The starting design was an antibody Fv modelled against the auxin-responsive protein SAUR21-like from rosids, or possibly one domain of it. All structures and binding changes here were computed, not measured. Numbering runs sequentially along each chain.

Target: MSSKTPKGHLAVYVGEEEEKRYMVPILYLNQPLFLDLLNRAGEEFRYNHPIGCLTIPCSKDAFIDLISQLSEL

Starting design: VH: DVQLVESGGGLVQPGGSRKLSCAASGFTFSDSYMHWVRQAPEMGLEWVAYIFPGVDLKYYGDTVKGRFTISRDNPKNTLFLQMTSLRSEDTAMYYCARDNDDDEYSLTGLAYWGQGTSVTVSS VL: NIMLTQSPSSLAVSAGERVTMSCKSTQSLLFIFLNKNILAWYQQKPGQSPKLLIYWASTRHSGVPDRFTGSGSGTDFTLTINSVQPEDLAVYYCHQIGLPQTFGGGTKLEIK

Here is the predicted structure of the unmutated complex.
């Protein structure tokens, strides 16, 4: 069952081989740690406007660590 | 019509505690980002705290982090601010506020404000 | 983290005049994924709660008169009132929506 995107959230697809879907507050995308991850991903990340989703070909562990750090701010 | 009504203010001794409430009506409270913003007498606005809908995420301004806790009771449509270790610089009008309904990303600022409840920290 | 500096701190003008006030940010407020500057302006009349005027730097909130115009991008933002009315006597605040959020120090507008 595809859950609808909560208000103020963005669907983020993460993975180097198989992608997994995460729902994150869109505010996170402007955080330095998040931008650092995107910068390291370089040209391989994809943002789909106007659907409002983001695809990052990074490890799931790296992404989960990032989200954990941002939730602690 | 959206309404936000703060209560629970008053006079408190330094080092004391106080819990503020904000009664909300006229919207789906559980879907809303909620804020506390304060204003010391004859001073500017200071953002205090922010609570996300649907997840247990909370953020605080640097001056209150560790001393204040924002929380919500969705079945009762009520936002709270638990304040502890109060200092004289916490004396302010405390406003409950909500974002704009027509922004799917919740990045449009605070469209709805209560009238505020006054907290005075004095010995 | 992100500081907002408003100028001037106060000003006085005659009714009908044009007023311009500034908000400058220590970091860009452009949210590139939305191509929007996440900056809001508020009006606070004496004894009242703040009222949202402008969001995304230039979008007028519902019910706000046409004379209020927001502009600017990146780090430099302006609120303009094209023909000031007596009821515009207020303090005006800018606000950035990050983690943490911050307000500017305000610009007090008086009518001569």
């Amino acid at each position: 069952m595809s859950s609808k995107t909560p208000k103020g959230h963005l669907a983020v697809y993460v993975g180097e081989e198989e992608e997994k879907r995460y729902m994150v507050p869109i505010l996170y995308l402007n955080q330095p740690l998040f931008l650092d991850l995107l910068n390291r991903a370089g040209e391989e990340f994809r943002y789909n406007h106007p659907i409002g989703c983001l695809t990052i070909p990074c490890s799931k562990d790296a992404f989960i660590d990032l989200i954990s750090q941002l939730s602690e701010l | 019509d959206v309404q936000l009504v703060e209560s629970g203010g008053g006079l408190v001794q330094p080092g004391g505690s106080r819990k503020l409430s904000c009664a909300a009506s006229g919207f789906t409270f559980s879907d809303s980002y909620m804020h506390w913003v304060r204003q010391a007498p004859e001073m500017g606005l200071e953002w205090v705290a922010y609570i996300f809908p649907g997840v247990d995420l909370k953020y605080y301004g640097d001056t209150v982090k560790g001393r204040f806790t924002i929380s919500r009771d969705n079945p009762k449509n009520t936002l709270f601010l638990q304040m502890t270790s109060l200092r004289s610089e916490d004396t302010a009008m405390y406003y409950c506020a909500r974002d704009n309904d027509d922004d799917e990303y919740s990045l449009t600022g605070l469209a709805y404000w209560g009238q505020g409840t006054s907290v005075t920290v004095s010995s | 983290n992100i500081m907002l500096t408003q100028s001037p701190s106060s000003l006085a003008v005659s009714a009908g005049e044009r007023v311009t006030m500034s908000c400058k940010s220590t970091q860009s407020l452009l949210f590139i994924f939305l191509n929007k500057n996440i900056l809001a302006w508020y009006q606070q009349k004496p004894g009242q709660s703040p009222k949202l005027l402008i969001y995304w730097a230039s979008t007028r909130h519902s019910g706000v008169p046409d004379r209020f115009t927001g502009s600017g991008s990146g780090t430099d933002f302006t609120l303009t009132i094209n023909s000031v009315q007596p009821e515009d006597l207020a303090v005006y605040y800018c606000h950035q929506i990050g983690l943490p959020q911050t307000f500017g120090g305000g610009t007090k507008l008086e009518i001569k």

Heavy Y50, F52, Y105 and L107 and light F31, F33 and L99 gathered around the target's largely hydrophobic P25–Q31 stretch. On one side, heavy Y33 and D99 met the target's K7–G8 loop. Elsewhere, heavy L57 and Y59 reached target L70–L73.

The first design combined heavy Y105→N and light L34→I, and its predicted affinity was far below the start's. Heavy Y105 had rested on target I26, while light L34 had no steady contact. The variant could not be placed reliably, but a small polar asparagine would plausibly cover isoleucine poorly.

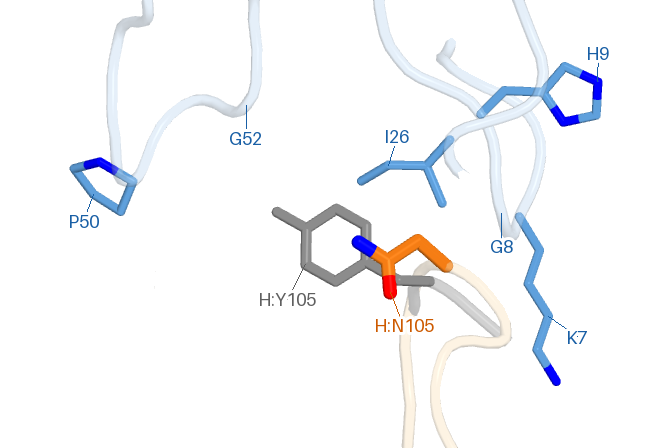
Heavy Y105→N, overlaid on the earlier pose near target G8, I26 and P50, with the old side chain gray, the new orange and the target blue. These views use one predicted model apiece and draw its polar contacts as dashes; the text goes by what most predictions agree on, which may be fewer bonds.

With heavy D103→Y, binding was expected to weaken. The aspartate had only grazed target K7, and no dependable pose emerged. Losing a negative charge near lysine might have mattered, but so faint a contact explained little.

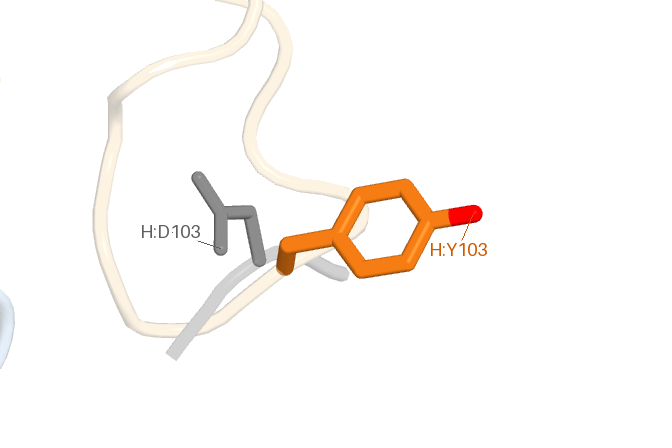
Heavy D103→Y, with no target residue close enough to draw.

Once heavy Y33→H and light F31→V were made, the modelled interaction was undermined. Heavy Y33 had lain against target G8 and hydrogen-bonded to its backbone, and light F31 had covered target I26, L29 and N30. The new pose was uncertain, though either smaller side chain might have fallen short of those partners.

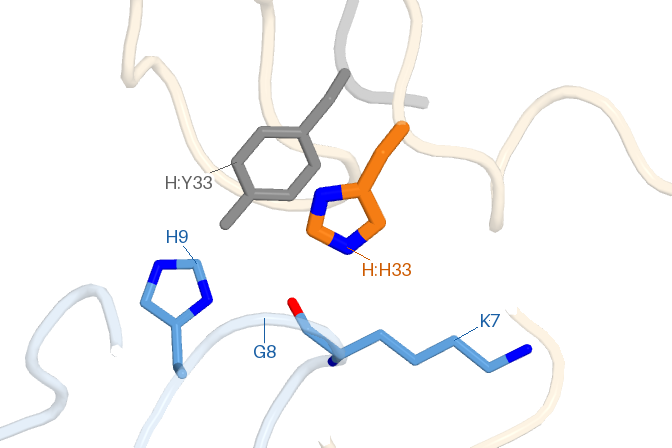
Heavy Y33→H beside target K7, G8 and H9.

The heavy L57→H and D101→T variant seemingly matched the incumbent in predicted affinity. Heavy H57 traded packing on target S71 for a hydrogen bond to target Y28. Heavy 101, previously without a steady partner, bonded to target K7 through its backbone, but heavy D99 lost its salt bridge to that lysine. Gains and losses may have cancelled, and the start remained the incumbent.

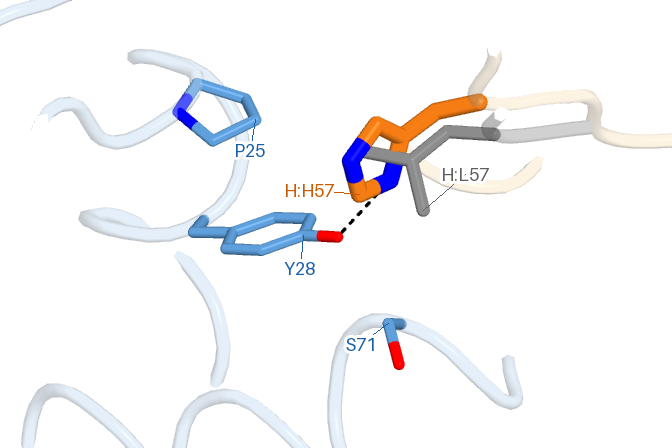
Heavy L57→H near target P25, Y28 and S71.

When light F31→N and L34→F were applied, predicted binding weakened sharply. No trustworthy pose was found. Asparagine probably could not replace the ring's cover over target I26 and L29, although added bulk at light 34, previously free of steady contacts, could also have contributed.

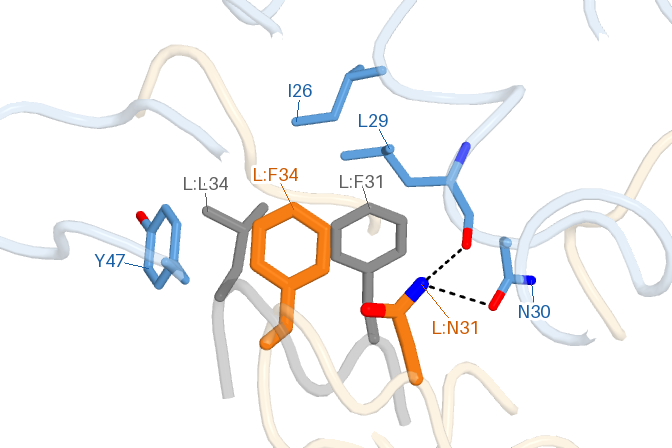
Light F31→N and L34→F near target I26, L29, N30 and Y47.

Light F33→E with L99→P severely undermined the computed interaction. Light F33 had nestled against target L29, L38 and Y47, and light L99 against target L27, Y28 and Q31. The variant's placement was unresolved. A charge among hydrophobic residues or a proline constraining the loop could each have been costly.

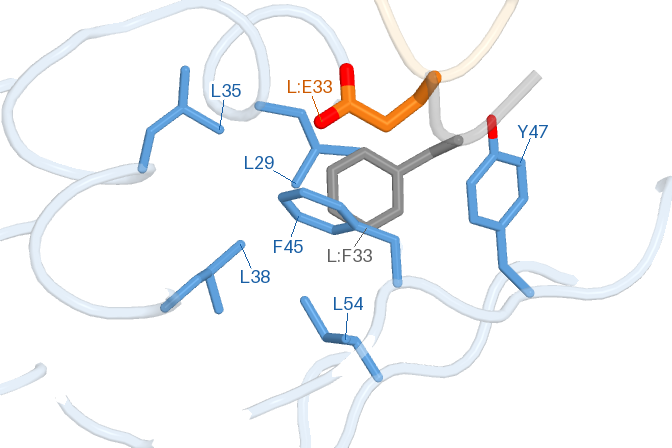
Light F33→E near target L29, L38, F45 and Y47.

The design with heavy L107→I and light F33→Y had higher predicted affinity and became the incumbent. Heavy 107 stayed on target L27. Light Y33 kept target L29 but exchanged L38 and Y47 for F45 and H49. Heavy F52 also reached target H9, and light F31 shifted from target I26 to L27. Both substitutions preserved side-chain character, suggesting a refined fit, though neither could be credited alone.

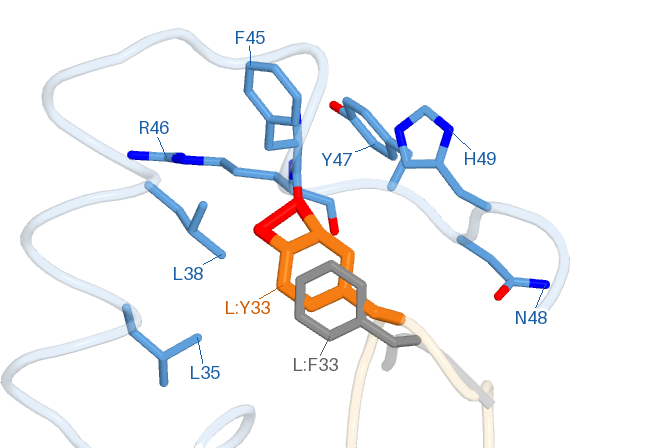
Light F33→Y near target L38, F45, Y47 and H49.

With heavy F52→R and light Y33→N, binding was expected to fall steeply. The substitutions removed one ring from target H9 and P25 and another from target L29, F45 and H49. No reliable pose remained, consistent with polar groups replacing those broad surfaces poorly.

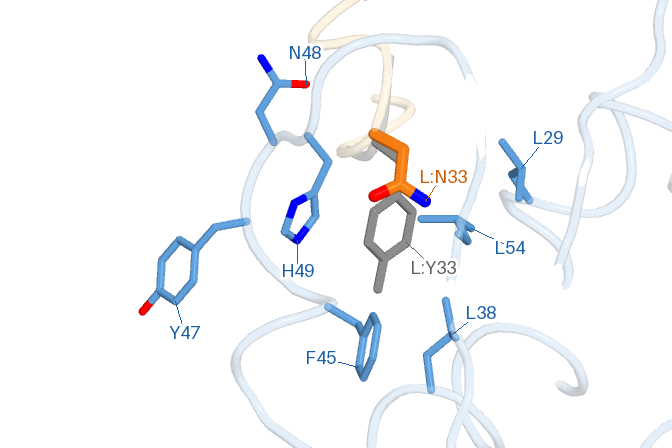
Light Y33→N, overlaid on the earlier pose near target L29, F45 and H49.

Once heavy L57→W was made, the modelled interaction was greatly weakened. Leucine had sat against target S71, and the variant had no convincing pose. Since histidine had been accommodated in an earlier pair, tryptophan was probably too bulky.

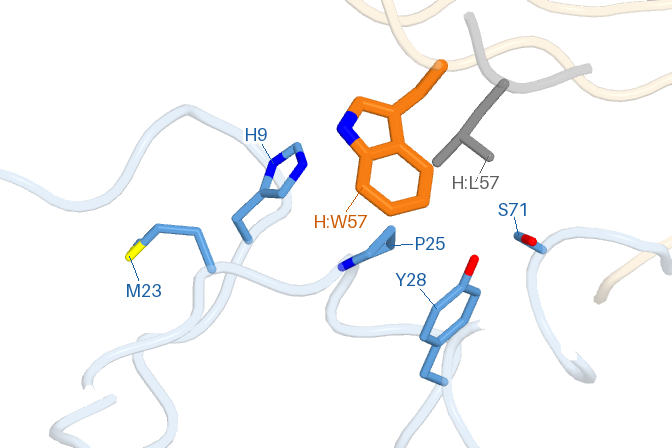
Heavy L57→W near target P25, Y28 and S71.

The heavy T108→G and light G98→N design exceeded the incumbent in predicted affinity and replaced it. Neither position had held a steady contact, and heavy G108 still had none, but light N98 hydrogen-bonded to target N30. Heavy N100 gained a backbone bond to target K7, while heavy Y50 left target L27 and light L99 left target Y28 and Q31. Pairing two amides plausibly helped, though the glycine might also have reshaped CDR-H3.

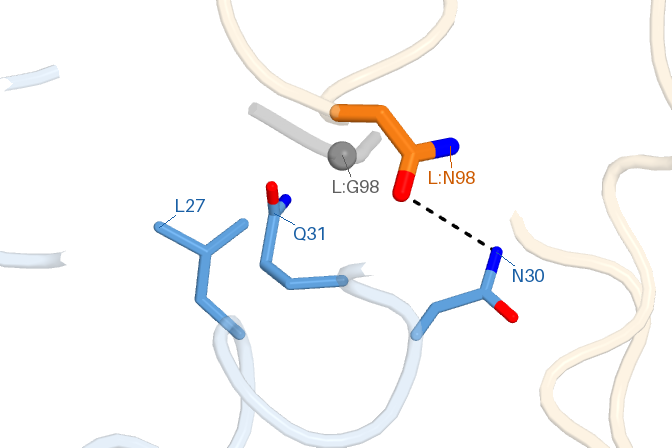
Light G98→N near target L27, N30 and Q31.

When light F31→L was applied, predicted binding persisted about unchanged. Leucine touched target L29 and N30, where phenylalanine had touched L27 and N30. Heavy Y50 and I107 picked up target L27 as light L99 released it. A sizeable aliphatic group apparently sufficed here, but the incumbent was kept.

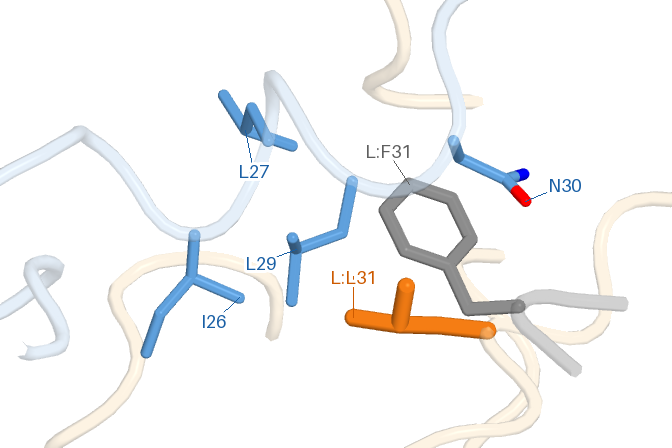
Light F31→L near target I26, L27, L29 and N30.

Light P100→L strengthened the computed interaction and was carried forward. Proline had made no steady contact, and leucine merely brushed target L73. More changed elsewhere: heavy L57 met target P25, heavy K65 bonded to the backbone of target E72, and heavy D103's backbone bonded to target K7, while light L99 lost target L27. The benefit was probably indirect, perhaps from relaxing CDR-L3.

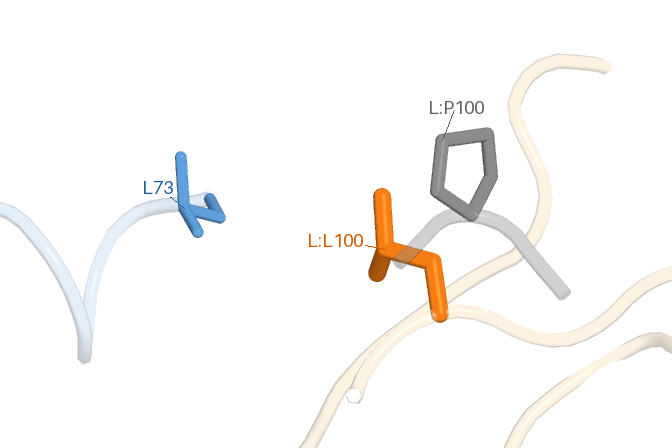
Light P100→L beside target L73.

The heavy I107→E and light N98→W variant had far lower predicted affinity than the incumbent. Heavy 107, previously on target L27, now pressed a charged side chain against both I26 and L27. Light 98 exchanged hydrogen bonds with target N30 and Q31 for packing on L27 and N30, and several neighbouring contacts shifted. Burying an acid and losing the amide bonds were both plausible costs.

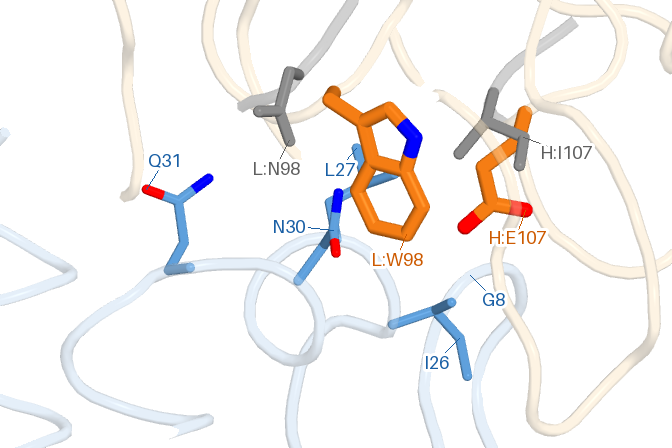
Light N98→W and heavy I107→E near target I26, L27, N30 and Q31.

With heavy Y59→F, binding was expected to stay about level, and the incumbent stood. Removing the hydroxyl eliminated hydrogen bonds to target Y28 and the L70 backbone. The ring also left target L70 but still lay on S71 and L73, suggesting that its packing mattered more than those bonds.

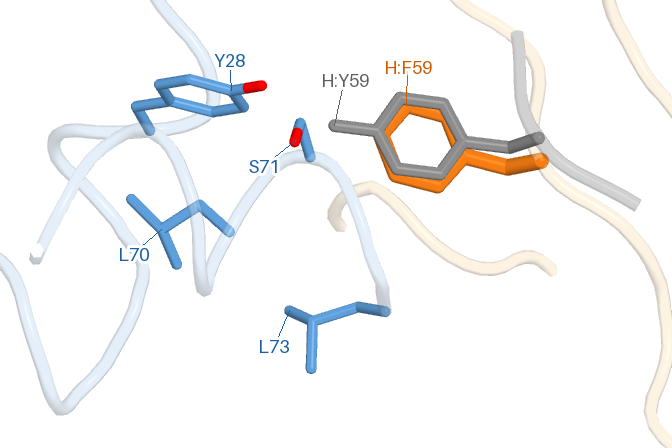
Heavy Y59→F near target Y28, L70, S71 and L73.

Once heavy Y105→W was made, the modelled interaction was essentially preserved. Tryptophan kept tyrosine's contact with target I26 and added G8 and P50. The site evidently had room for a larger ring, but the extra contacts brought no clear gain and the substitution was not kept.

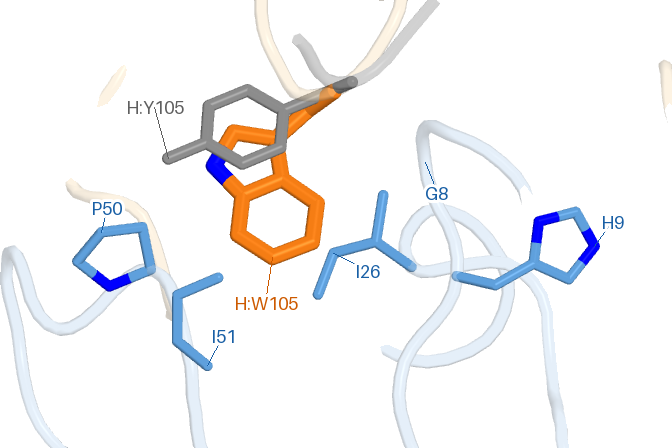
Heavy Y105→W near target G8, I26 and P50.

The design with heavy E104→Q and light L99→Y fell far below the incumbent in predicted affinity. Heavy 104 went from skimming target K7 and G8 to a backbone-to-backbone bond with G8. Light 99 kept target Q31 but lost Y28, heavy Y33 lost its packing on target K7, and light Y33 left target F45. The larger ring may have unsettled the fit, or the lost charge near lysine may have counted.

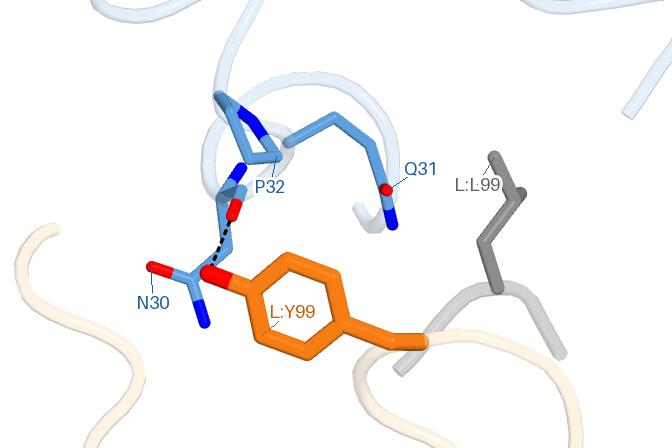
Light L99→Y near target N30, Q31 and P32, with the old binder overlaid on the new pose.

When heavy F52→W and Y59→R were applied, predicted binding weakened greatly. Heavy W52 kept target P25 and added L27. Heavy R59 bonded to the backbone of target L70 and L73, but lost the bond to Y28 and the packing on L70 and S71. Heavy Y33 let go of target K7, heavy L57 left target S71, and heavy R98 came close to the like-charged target K7. Crowding at heavy 52 or loss of the ring at heavy 59 could have shifted the interface.

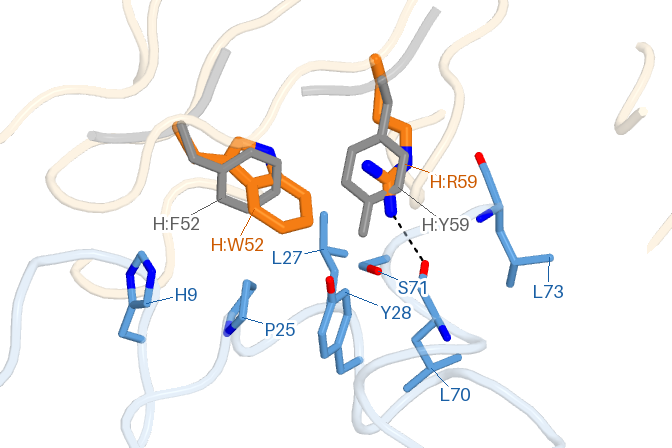
Heavy Y59→R and F52→W near target P25, L27, Y28, L70 and L73.

The best design carried heavy L107→I and T108→G with light F33→Y, G98→N and P100→L. Its predicted binding was far better than the start's, with moderate confidence in the modelled interface.

Final design: VH: DVQLVESGGGLVQPGGSRKLSCAASGFTFSDSYMHWVRQAPEMGLEWVAYIFPGVDLKYYGDTVKGRFTISRDNPKNTLFLQMTSLRSEDTAMYYCARDNDDDEYSIGGLAYWGQGTSVTVSS VL: NIMLTQSPSSLAVSAGERVTMSCKSTQSLLFIYLNKNILAWYQQKPGQSPKLLIYWASTRHSGVPDRFTGSGSGTDFTLTINSVQPEDLAVYYCHQINLLQTFGGGTKLEIK

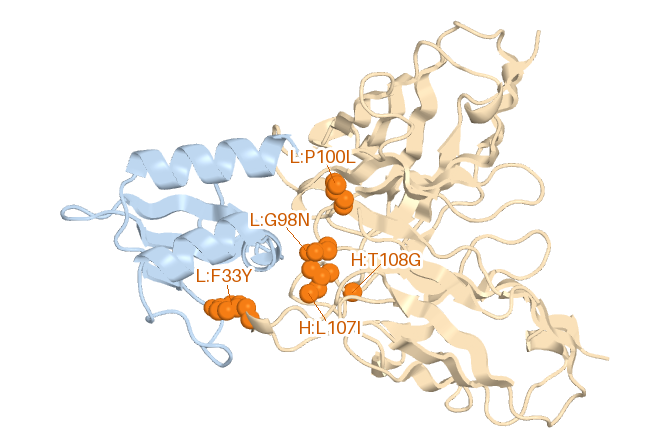
The final complex, with the target pale blue, the binder pale orange and side chains differing from the start as orange spheres.

The predictions favored hydrophobic cover over target P25–L29: phenylalanine at heavy 52, tyrosine or tryptophan at heavy 105, isoleucine at heavy 107, phenylalanine or leucine at light 31, and an aromatic at light 33, where tyrosine also reached target F45 and H49. Target N30 and Q31 suited an amide at light 98, with leucines at light 99 and 100. Target L70–L73 suited a ring at heavy 59, hydroxyl optional, and a medium-sized side chain at heavy 57. Target K7 was held by heavy Y33, the acid of heavy D99 and the CDR-H3 backbone.

The predictions disfavored tryptophan at heavy 57 and tyrosine at heavy 103. Designs that put charged or small polar residues in place of the central hydrophobic contacts also fared poorly, as did those with bulky rings at light 98 or 99, although that evidence came from paired substitutions.